Interviewer: Which surface of the toxin CcdB does this antibody Fv cover?

The target sequence is: MAHLDVFRNPDATTASVIPYVVDVQSELLADLPTHVVIPLAYPEAIETPILRLNPKVGVGDTALVVLTQDMASVSNRLLRHPVANLSPQRDEILAALDFLFTGF

The starting antibody is: VH: EVTLKESGPALVKPTQTLTLTCTFSGFSVSSESFAAGWIRQPPGKALEWLANIYPFDVISYNPSLKNRLTISKDTSKNQVVLTMTNMDPVDTATYYCARTRDMTFAVWGQGTMVTVSS VL: DIQMTQSPSSLSASVGDRVTITCLASEDIDGYLAWYQQKPGKAPKLLIYAASSLESGVPSRFSGSGSGTDYTLTISSLQPEDFATYYCQQYASFYGTFGGGTKVEIK

Folding the sequences together gives this model.
Amino acid sequence: MAHLDVFRNPDATTASVIPYVVDVQSELLADLPTHVVIPLAYPEAIETPILRLNPKVGVGDTALVVLTQDMASVSNRLLRHPVANLSPQRDEILAALDFLFTGF
Amino acid sequence: EVTLKESGPALVKPTQTLTLTCTFSGFSVSSESFAAGWIRQPPGKALEWLANIYPFDVISYNPSLKNRLTISKDTSKNQVVLTMTNMDPVDTATYYCARTRDMTFAVWGQGTMVTVSS
Amino acid sequence: DIQMTQSPSSLSASVGDRVTITCLASEDIDGYLAWYQQKPGKAPKLLIYAASSLESGVPSRFSGSGSGTDYTLTISSLQPEDFATYYCQQYASFYGTFGGGTKVEIK
Repeated sequence: MAHLDVFRNPDATTASVIPYVVDVQSELLADLPTHVVIPLAYPEAIETPILRLNPKVGVGDTALVVLTQDMASVSNRLLRHPVANLSPQRDEILAALDFLFTGF
Repeated sequence: EVTLKESGPALVKPTQTLTLTCTFSGFSVSSESFAAGWIRQPPGKALEWLANIYPFDVISYNPSLKNRLTISKDTSKNQVVLTMTNMDPVDTATYYCARTRDMTFAVWGQGTMVTVSS
Repeated sequence: DIQMTQSPSSLSASVGDRVTITCLASEDIDGYLAWYQQKPGKAPKLLIYAASSLESGVPSRFSGSGSGTDYTLTISSLQPEDFATYYCQQYASFYGTFGGGTKVEIK
């Protein structure tokens, strides 16, 4: 399990709007029983994206929006079979986290 | 209509680097909805996935081969490029490119045969 | 990594026969399974995705089923044009793994 691995959304009730989640847990903390994840939603599902908070990323042939403000804790047992890794967009994701927590 | 065509050398010597290109017609590789991959098939053997490239240069490699593979886009030529280092006779295969849909391989090129021998 | 075991490796059948091909995954792949047909000298063609969804233009005699680790491709009434090798592919993970293939020969 690596930093910024993308997984299919384990919650089937929201998967039609939020197809994936990204694991933002550091590799040093990968063995913890829960991981912090951020939802990746279809652009159509978000009405008023905030540019610095909600960067655009790609998974498969789909462009998605990072819903940084909707981060959640999930059991690491639910994070199986990563489908992508967002390390090429790491700086944008980290900037969104900085904006969420500090406003900078 | 979207079509794909593989091109590259038919013969490569052991230890050399193979470069294959997949040329797309009817669709731009720079599109935010573009994703593609490479699959190979040794003569008489099963299909083996090699690599995928997704929007925003998100890339996945077959983990058994990842130290030998590089996949990229050349937007000026509307191509996807696969480079494979340190070729060996066991890498003799037909190499296919394919456009993905939801991580399946929905549209395939015709394939290009690459033979690795002295 | 997820290993795919496909069986049988080959079979012979008569026109009109019901044919089944199985794929077993080493772990639960939650229905993220595709089936491909490859005729001799040709590129593979997508038949079925999401375990049971038929790709556009594929004859209705082809069907897919299964869940968890166990998946099946069925040809309800084999036709002469169905002579081919069939491959499954899991796409539950980043590293889409293919099965070993099943060669279907018409008697």

Designer: It covers a patch of strands and their adjoining loops. The heavy chain lies mainly over the target stretch from K56 to A63, while the light chain meets target R8 and the stretch from R80 to A84. Numbering runs sequentially along each chain, without an antibody numbering scheme. All structures and outcomes here are computed predictions, and none is an experimental measurement.

Interviewer: The first round changes light-chain A to Y at position 92, in CDR-L3. What happens?

Designer: Predicted affinity is about the same as for the parent, meaning the best design so far, so the mutation is not kept. Both residues hydrogen bond to target R8 through the backbone and rest against target H81. Tyrosine adds packing against R8, and heavy-chain D102 gains a backbone hydrogen bond to target D61, without evident benefit.

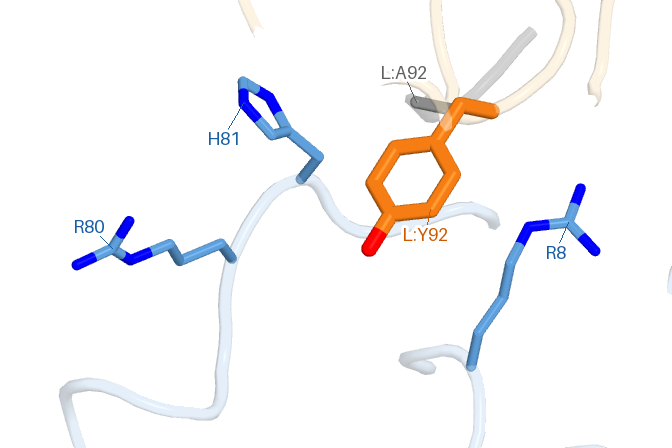
Light-chain A to Y at position 92 beside target R8, R80 and H81, with the old side chain gray, the new one orange and target residues blue. Dashes in these pictures mark polar contacts in a single prediction; the text counts only contacts that most of the models share.

Interviewer: What about heavy-chain E to S at position 32, together with light-chain F to M at position 94?

Designer: Predicted affinity is lower, and the parent stays. In the parent, heavy-chain E32 in CDR-H1 forms a salt bridge with target K56, and light-chain F94 in CDR-L3 lies against target P82, V83 and A84. The variant has no reliable modelled pose. Serine cannot supply the charge for that bridge, but this round alone cannot separate the two mutations.

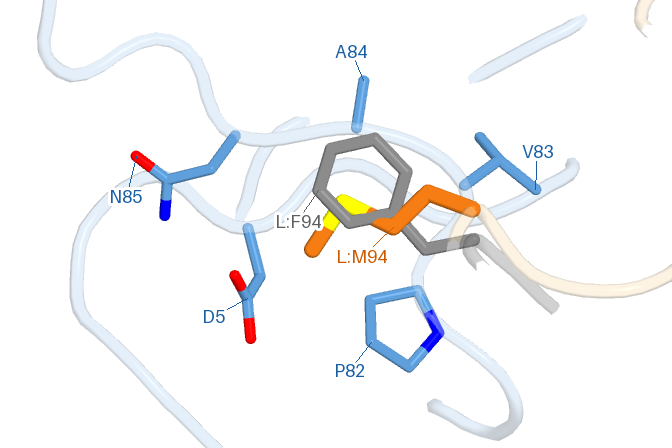
Light-chain F to M at position 94, with target D5, P82, V83, A84 and N85.

Interviewer: How does heavy-chain E to Y at position 32 fare alongside heavy-chain R to M at position 101?

Designer: That variant is expected to be a much weaker binder and is set aside. It removes the acidic partner of target K56, along with a CDR-H3 arginine that only grazes target D61. Its placement on the target is too uncertain to describe new contacts, and either mutation could contribute.

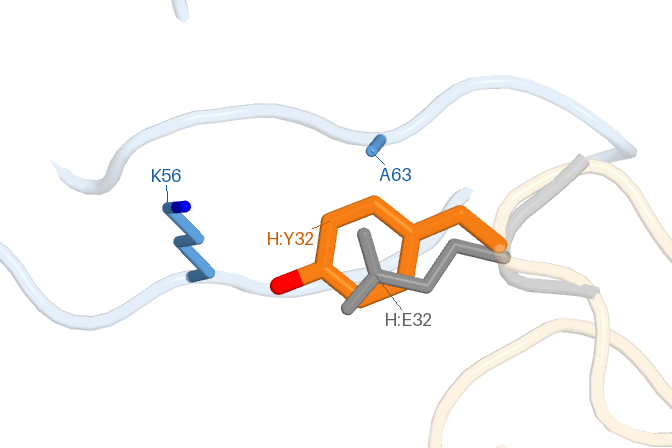
Heavy-chain E to Y at position 32, with target K56 and A63.

Interviewer: And heavy-chain D to Q at position 102, in CDR-H3?

Designer: Predicted affinity is far lower, so aspartate stays. It makes only marginal contact with target D61 in the parent, and the glutamine variant cannot be placed reliably, so the contacts do not explain the loss. The short acidic side chain might support the loop's shape or complement nearby positive charge.

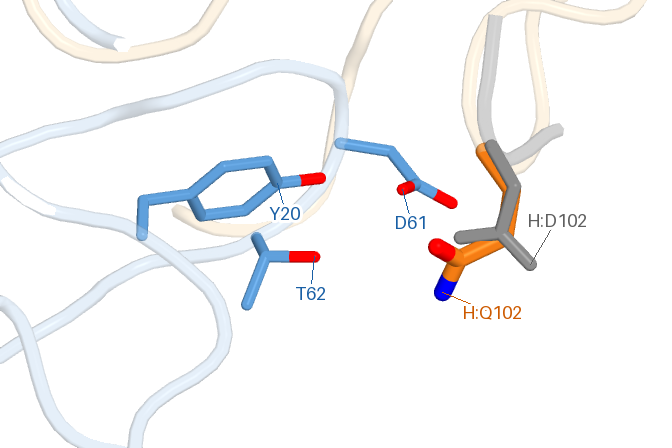
Heavy-chain D to Q at position 102, with target Y20, D61 and T62.

Interviewer: What follows from heavy-chain A to T at position 35, in CDR-H1?

Designer: The modelled interface is about as good as before, and alanine is retained. Either residue sits against target D61. Elsewhere, heavy-chain D102 gains a salt bridge with target R8, while light-chain E27 loses its bridge to target R80 and light-chain F94 loses contact with target A84. These shifts may offset one another.

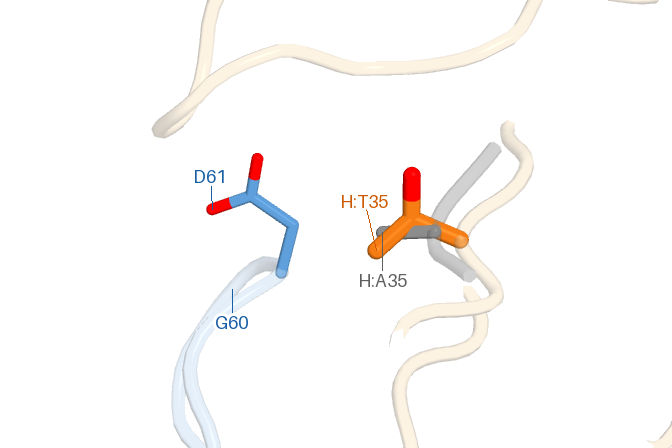
Heavy-chain A to T at position 35, with target G60 and D61.

Interviewer: What does light-chain F to M at position 94 do on its own?

Designer: Predicted affinity is higher, and this becomes the parent. Methionine keeps the backbone-to-backbone hydrogen bond with target P82 and the packing against P82, V83 and A84. Unchanged contacts cannot explain the gain, though a flexible side chain may fit this nonpolar patch better than a rigid ring. The result also points to the heavy-chain serine as the liability in the earlier pair.

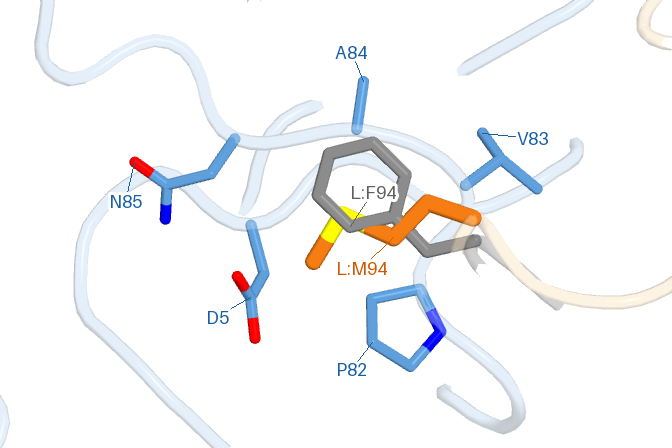
Light-chain F to M at position 94, with target D5 and P82 through N85.

Interviewer: From that parent, what about heavy-chain E to F at position 32?

Designer: A far weaker binder is expected, so glutamate remains. Besides bridging to target K56, the parent's E32 packs against target A63 and shares a backbone hydrogen bond with it. No dependable pose emerges with phenylalanine. Serine, tyrosine and phenylalanine all appear in poorer variants, which suggests that the negative charge matters here.

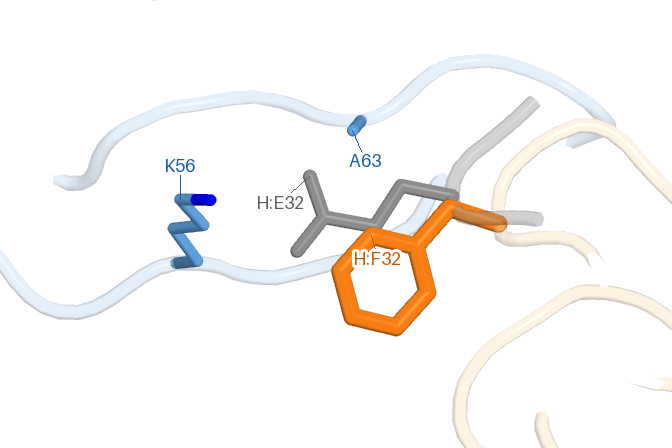
Heavy-chain E to F at position 32, with target K56 and A63.

Interviewer: The next round takes heavy-chain Y to N at position 54, in CDR-H2. What is the outcome?

Designer: The modelled interface improves greatly, and asparagine is carried forward. Tyrosine simply leans on target G60, whereas asparagine hydrogen bonds to the backbone of target G58 and G60. Glycines leave their backbone accessible, which probably suits a short amide. Heavy-chain E32 also gains packing against target K56, and heavy-chain A35 against G60, consistent with a closer fit.

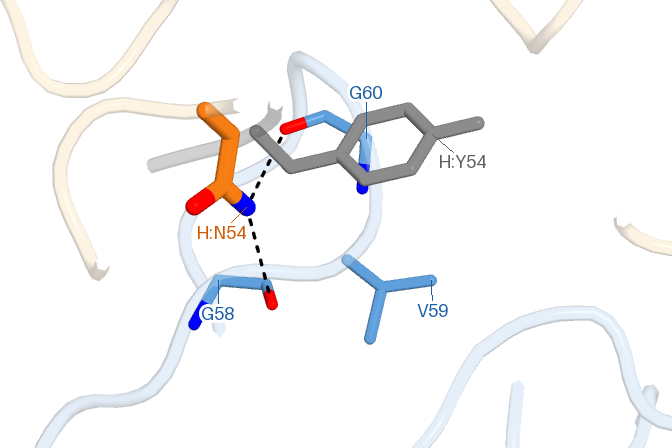
Heavy-chain Y to N at position 54, with target G58, V59 and G60.

Interviewer: In the same loop, how does heavy-chain F to I at position 56 compare?

Designer: Predicted affinity is much lower, and phenylalanine stays. Its ring spans target K56, V57, G58 and Q89, while isoleucine reaches only V57 and G58. Heavy-chain E32 and A35 lose packing too. New contacts appear, including bonds from heavy-chain D102 to target R8 and Y20, but they apparently cannot replace the ring's broad coverage.

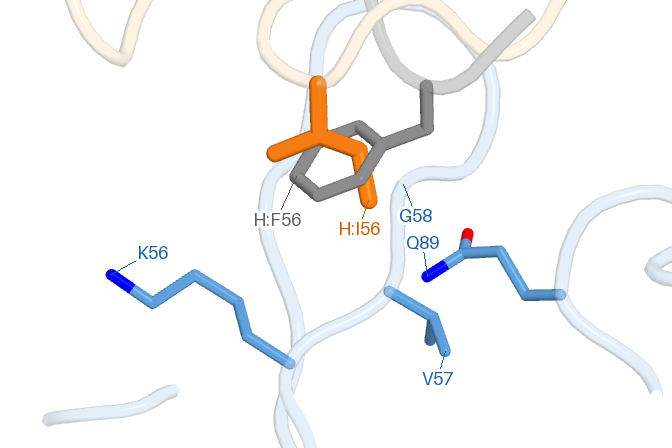
Heavy-chain F to I at position 56, with target K56, V57, G58 and Q89.

Interviewer: What about heavy-chain M to F at position 103 with light-chain G to L at position 96?

Designer: The pair is expected to give a stronger binder, and both enter the parent. In CDR-H3, methionine touches target Y20 and V83, while phenylalanine covers V59, G60 and V83. Light-chain position 96, in CDR-L3, has no persistent target contact with either residue. The ring may suit the valines, or leucine may steady the loops, but neither can be credited alone.

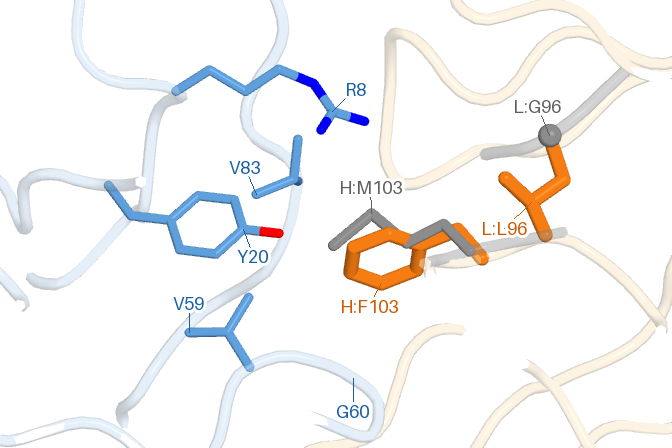
Heavy-chain M to F at position 103 and light-chain G to L at position 96, with target R8, Y20, V59, G60 and V83.

Interviewer: And heavy-chain F to L at position 56?

Designer: The modelled interface deteriorates, so the parent stands. Leucine holds on to target V57 and Q89 but gives up K56 and G58, and heavy-chain V58 loses contact with target L86. With both leucine and isoleucine falling short, hydrophobicity alone seems insufficient. A flat aromatic face probably lies better across this strand.

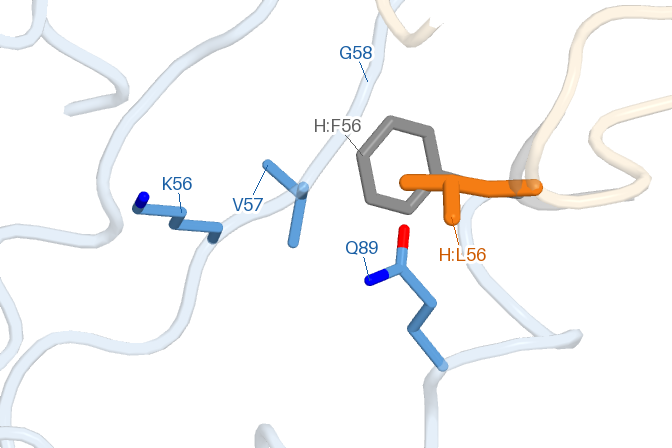
Heavy-chain F to L at position 56, with target K56, V57, G58 and Q89.

Interviewer: Two heavy-chain mutations come next, S to H at position 33 and F to Q at position 103. What do they do?

Designer: Predicted affinity is essentially unchanged, and neither is adopted. Position 33, in CDR-H1, only brushes target D61 either way. Glutamine gives up the ring's packing and merely skims target R8 and V83, while light-chain Y32 gains a hydrogen bond to R8. Something may be compensating, or the ring may matter less than its contacts imply.

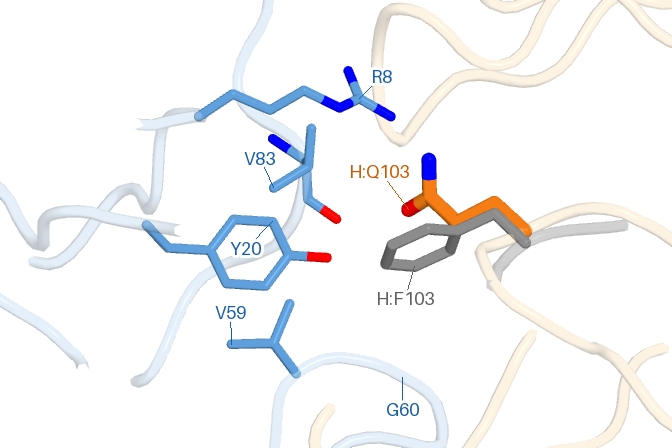
Heavy-chain F to Q at position 103, with target R8, Y20, V59, G60 and V83.

Interviewer: What does heavy-chain S to H at position 33 show by itself?

Designer: It is expected to bind about as well as the parent, which keeps serine. Both residues make only glancing contact with target D61. Histidine therefore seems unlikely to mask a large penalty in the previous round, suggesting that heavy-chain F103 is replaceable.

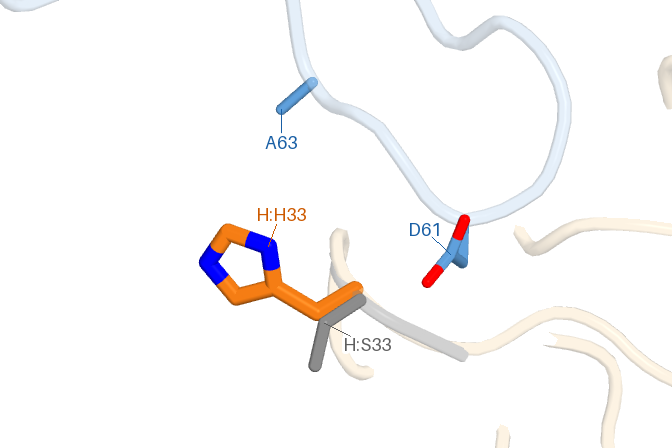
Heavy-chain S to H at position 33, with target D61 and A63.

Interviewer: How about heavy-chain R to H at position 101?

Designer: Predicted affinity stays level, and arginine is retained. Histidine makes a hydrogen bond to target D61, which arginine hardly reaches. A new polar bond need not bring a net gain, perhaps because both partners must give up water to form it.

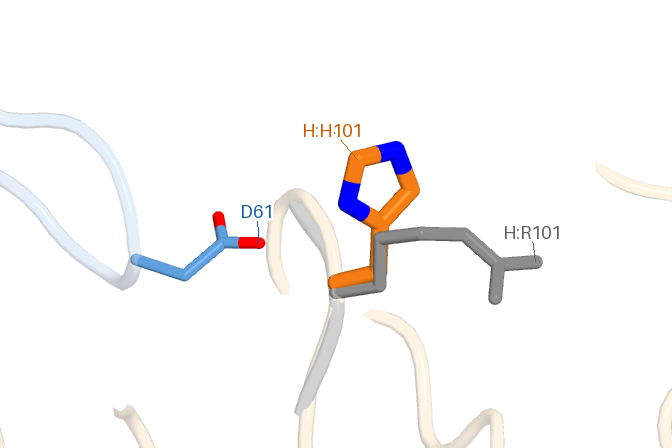
Heavy-chain R to H at position 101, with target D61.

Interviewer: In CDR-L1, what comes of light-chain E to T at position 27?

Designer: The modelled interface is neither better nor worse, so the parent carries on. Glutamate hydrogen bonds to target H81 and packs against it, while the shorter threonine scarcely meets it. That contact seems to contribute little, unlike the pairing of heavy-chain E32 with target K56.

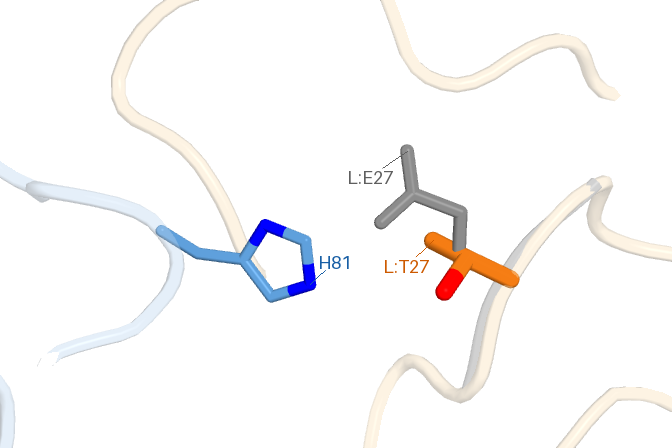
Light-chain E to T at position 27, with target H81.

Interviewer: And light-chain Y to W at position 91, in CDR-L3?

Designer: There is little change in predicted affinity, and tyrosine stays. The hydrogen bond to target R8 comes from the backbone, which probably explains why either ring serves. Light-chain Y32 gains a hydrogen bond to R8, but heavy-chain D102 comes close to the similarly charged target D61, so those effects may cancel.

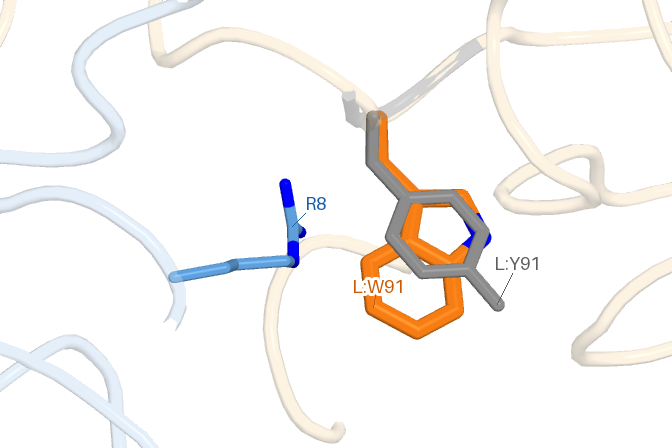
Light-chain Y to W at position 91, with target R8.

Interviewer: What happens with heavy-chain N to Y at position 54 in the current parent?

Designer: It is expected to be a weaker binder, so asparagine is kept. The hydrogen bonds to the backbone of target G58 and G60 give way to simple packing against G60. Heavy-chain E32, A35 and V58 also lose packing against target K56, G60 and L86, respectively. This supports the idea that the smaller residue lets its neighbours settle onto the target.

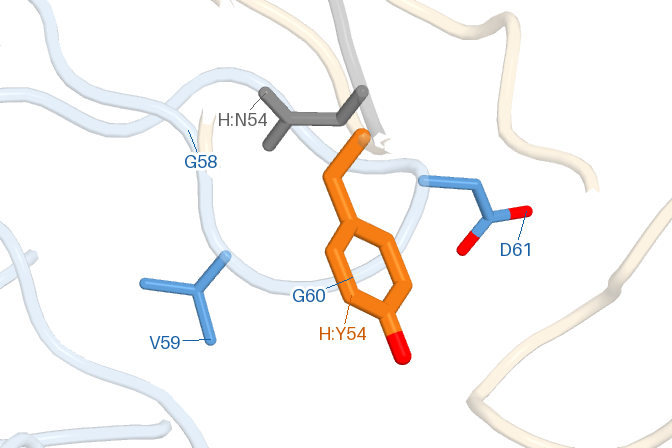
Heavy-chain N to Y at position 54, with target G58, V59, G60 and D61.

Interviewer: What about heavy-chain S to D at position 33?

Designer: Predicted affinity is much the same, and serine remains. Aspartate, like serine, sits just at the edge of contact with target D61. Two acids might repel each other, but this contact is probably too slight to matter, which also fits the neutral result with histidine.

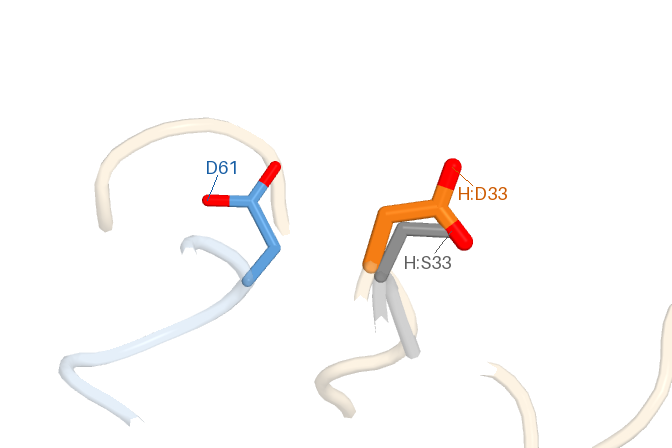
Heavy-chain S to D at position 33, with target D61.

Interviewer: Which design comes out best overall?

Designer: It is the one carrying heavy-chain N54 and F103 with light-chain M94 and L96. Its predicted affinity is far higher than that of the starting antibody, and its interface is modelled with confidence.

Its sequence is: VH: EVTLKESGPALVKPTQTLTLTCTFSGFSVSSESFAAGWIRQPPGKALEWLANINPFDVISYNPSLKNRLTISKDTSKNQVVLTMTNMDPVDTATYYCARTRDFTFAVWGQGTMVTVSS VL: DIQMTQSPSSLSASVGDRVTITCLASEDIDGYLAWYQQKPGKAPKLLIYAASSLESGVPSRFSGSGSGTDYTLTISSLQPEDFATYYCQQYASMYLTFGGGTKVEIK

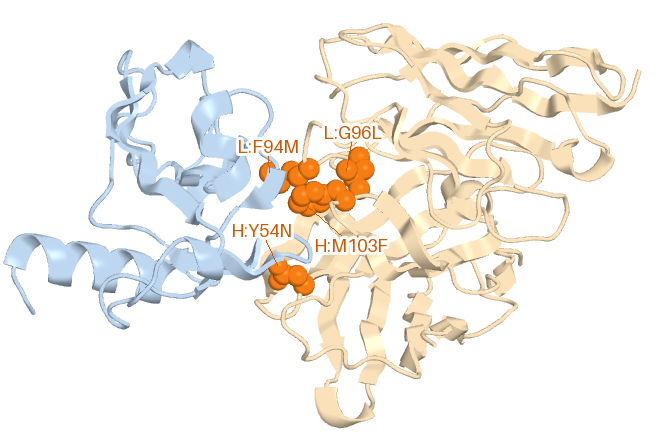
The whole final complex, with the target pale blue, the binder pale orange and the side chains that differ from the start as orange spheres.

Interviewer: So what does this target want from a binder?

Designer: The predictions favor three heavy-chain features along target K56 to G60: an acidic E32 to pair with the lysine, a short amide at position 54 to bond with the glycine backbone, and an aromatic F56 lying across the strand. They also favor keeping heavy-chain D102, for less clear reasons, and a flexible, nonpolar light-chain M94 against target P82 to A84. Heavy-chain F103 and light-chain L96 help as a pair, although the ring appears replaceable.

The modelled results argue against removing the charge at heavy-chain position 32, or placing tyrosine at 54, a branched aliphatic residue at 56 or glutamine at 102. Heavy-chain positions 33, 35 and 101 and light-chain positions 27, 91 and 92 tolerate the single mutations tried, but extra contacts there bring no predicted gain in affinity.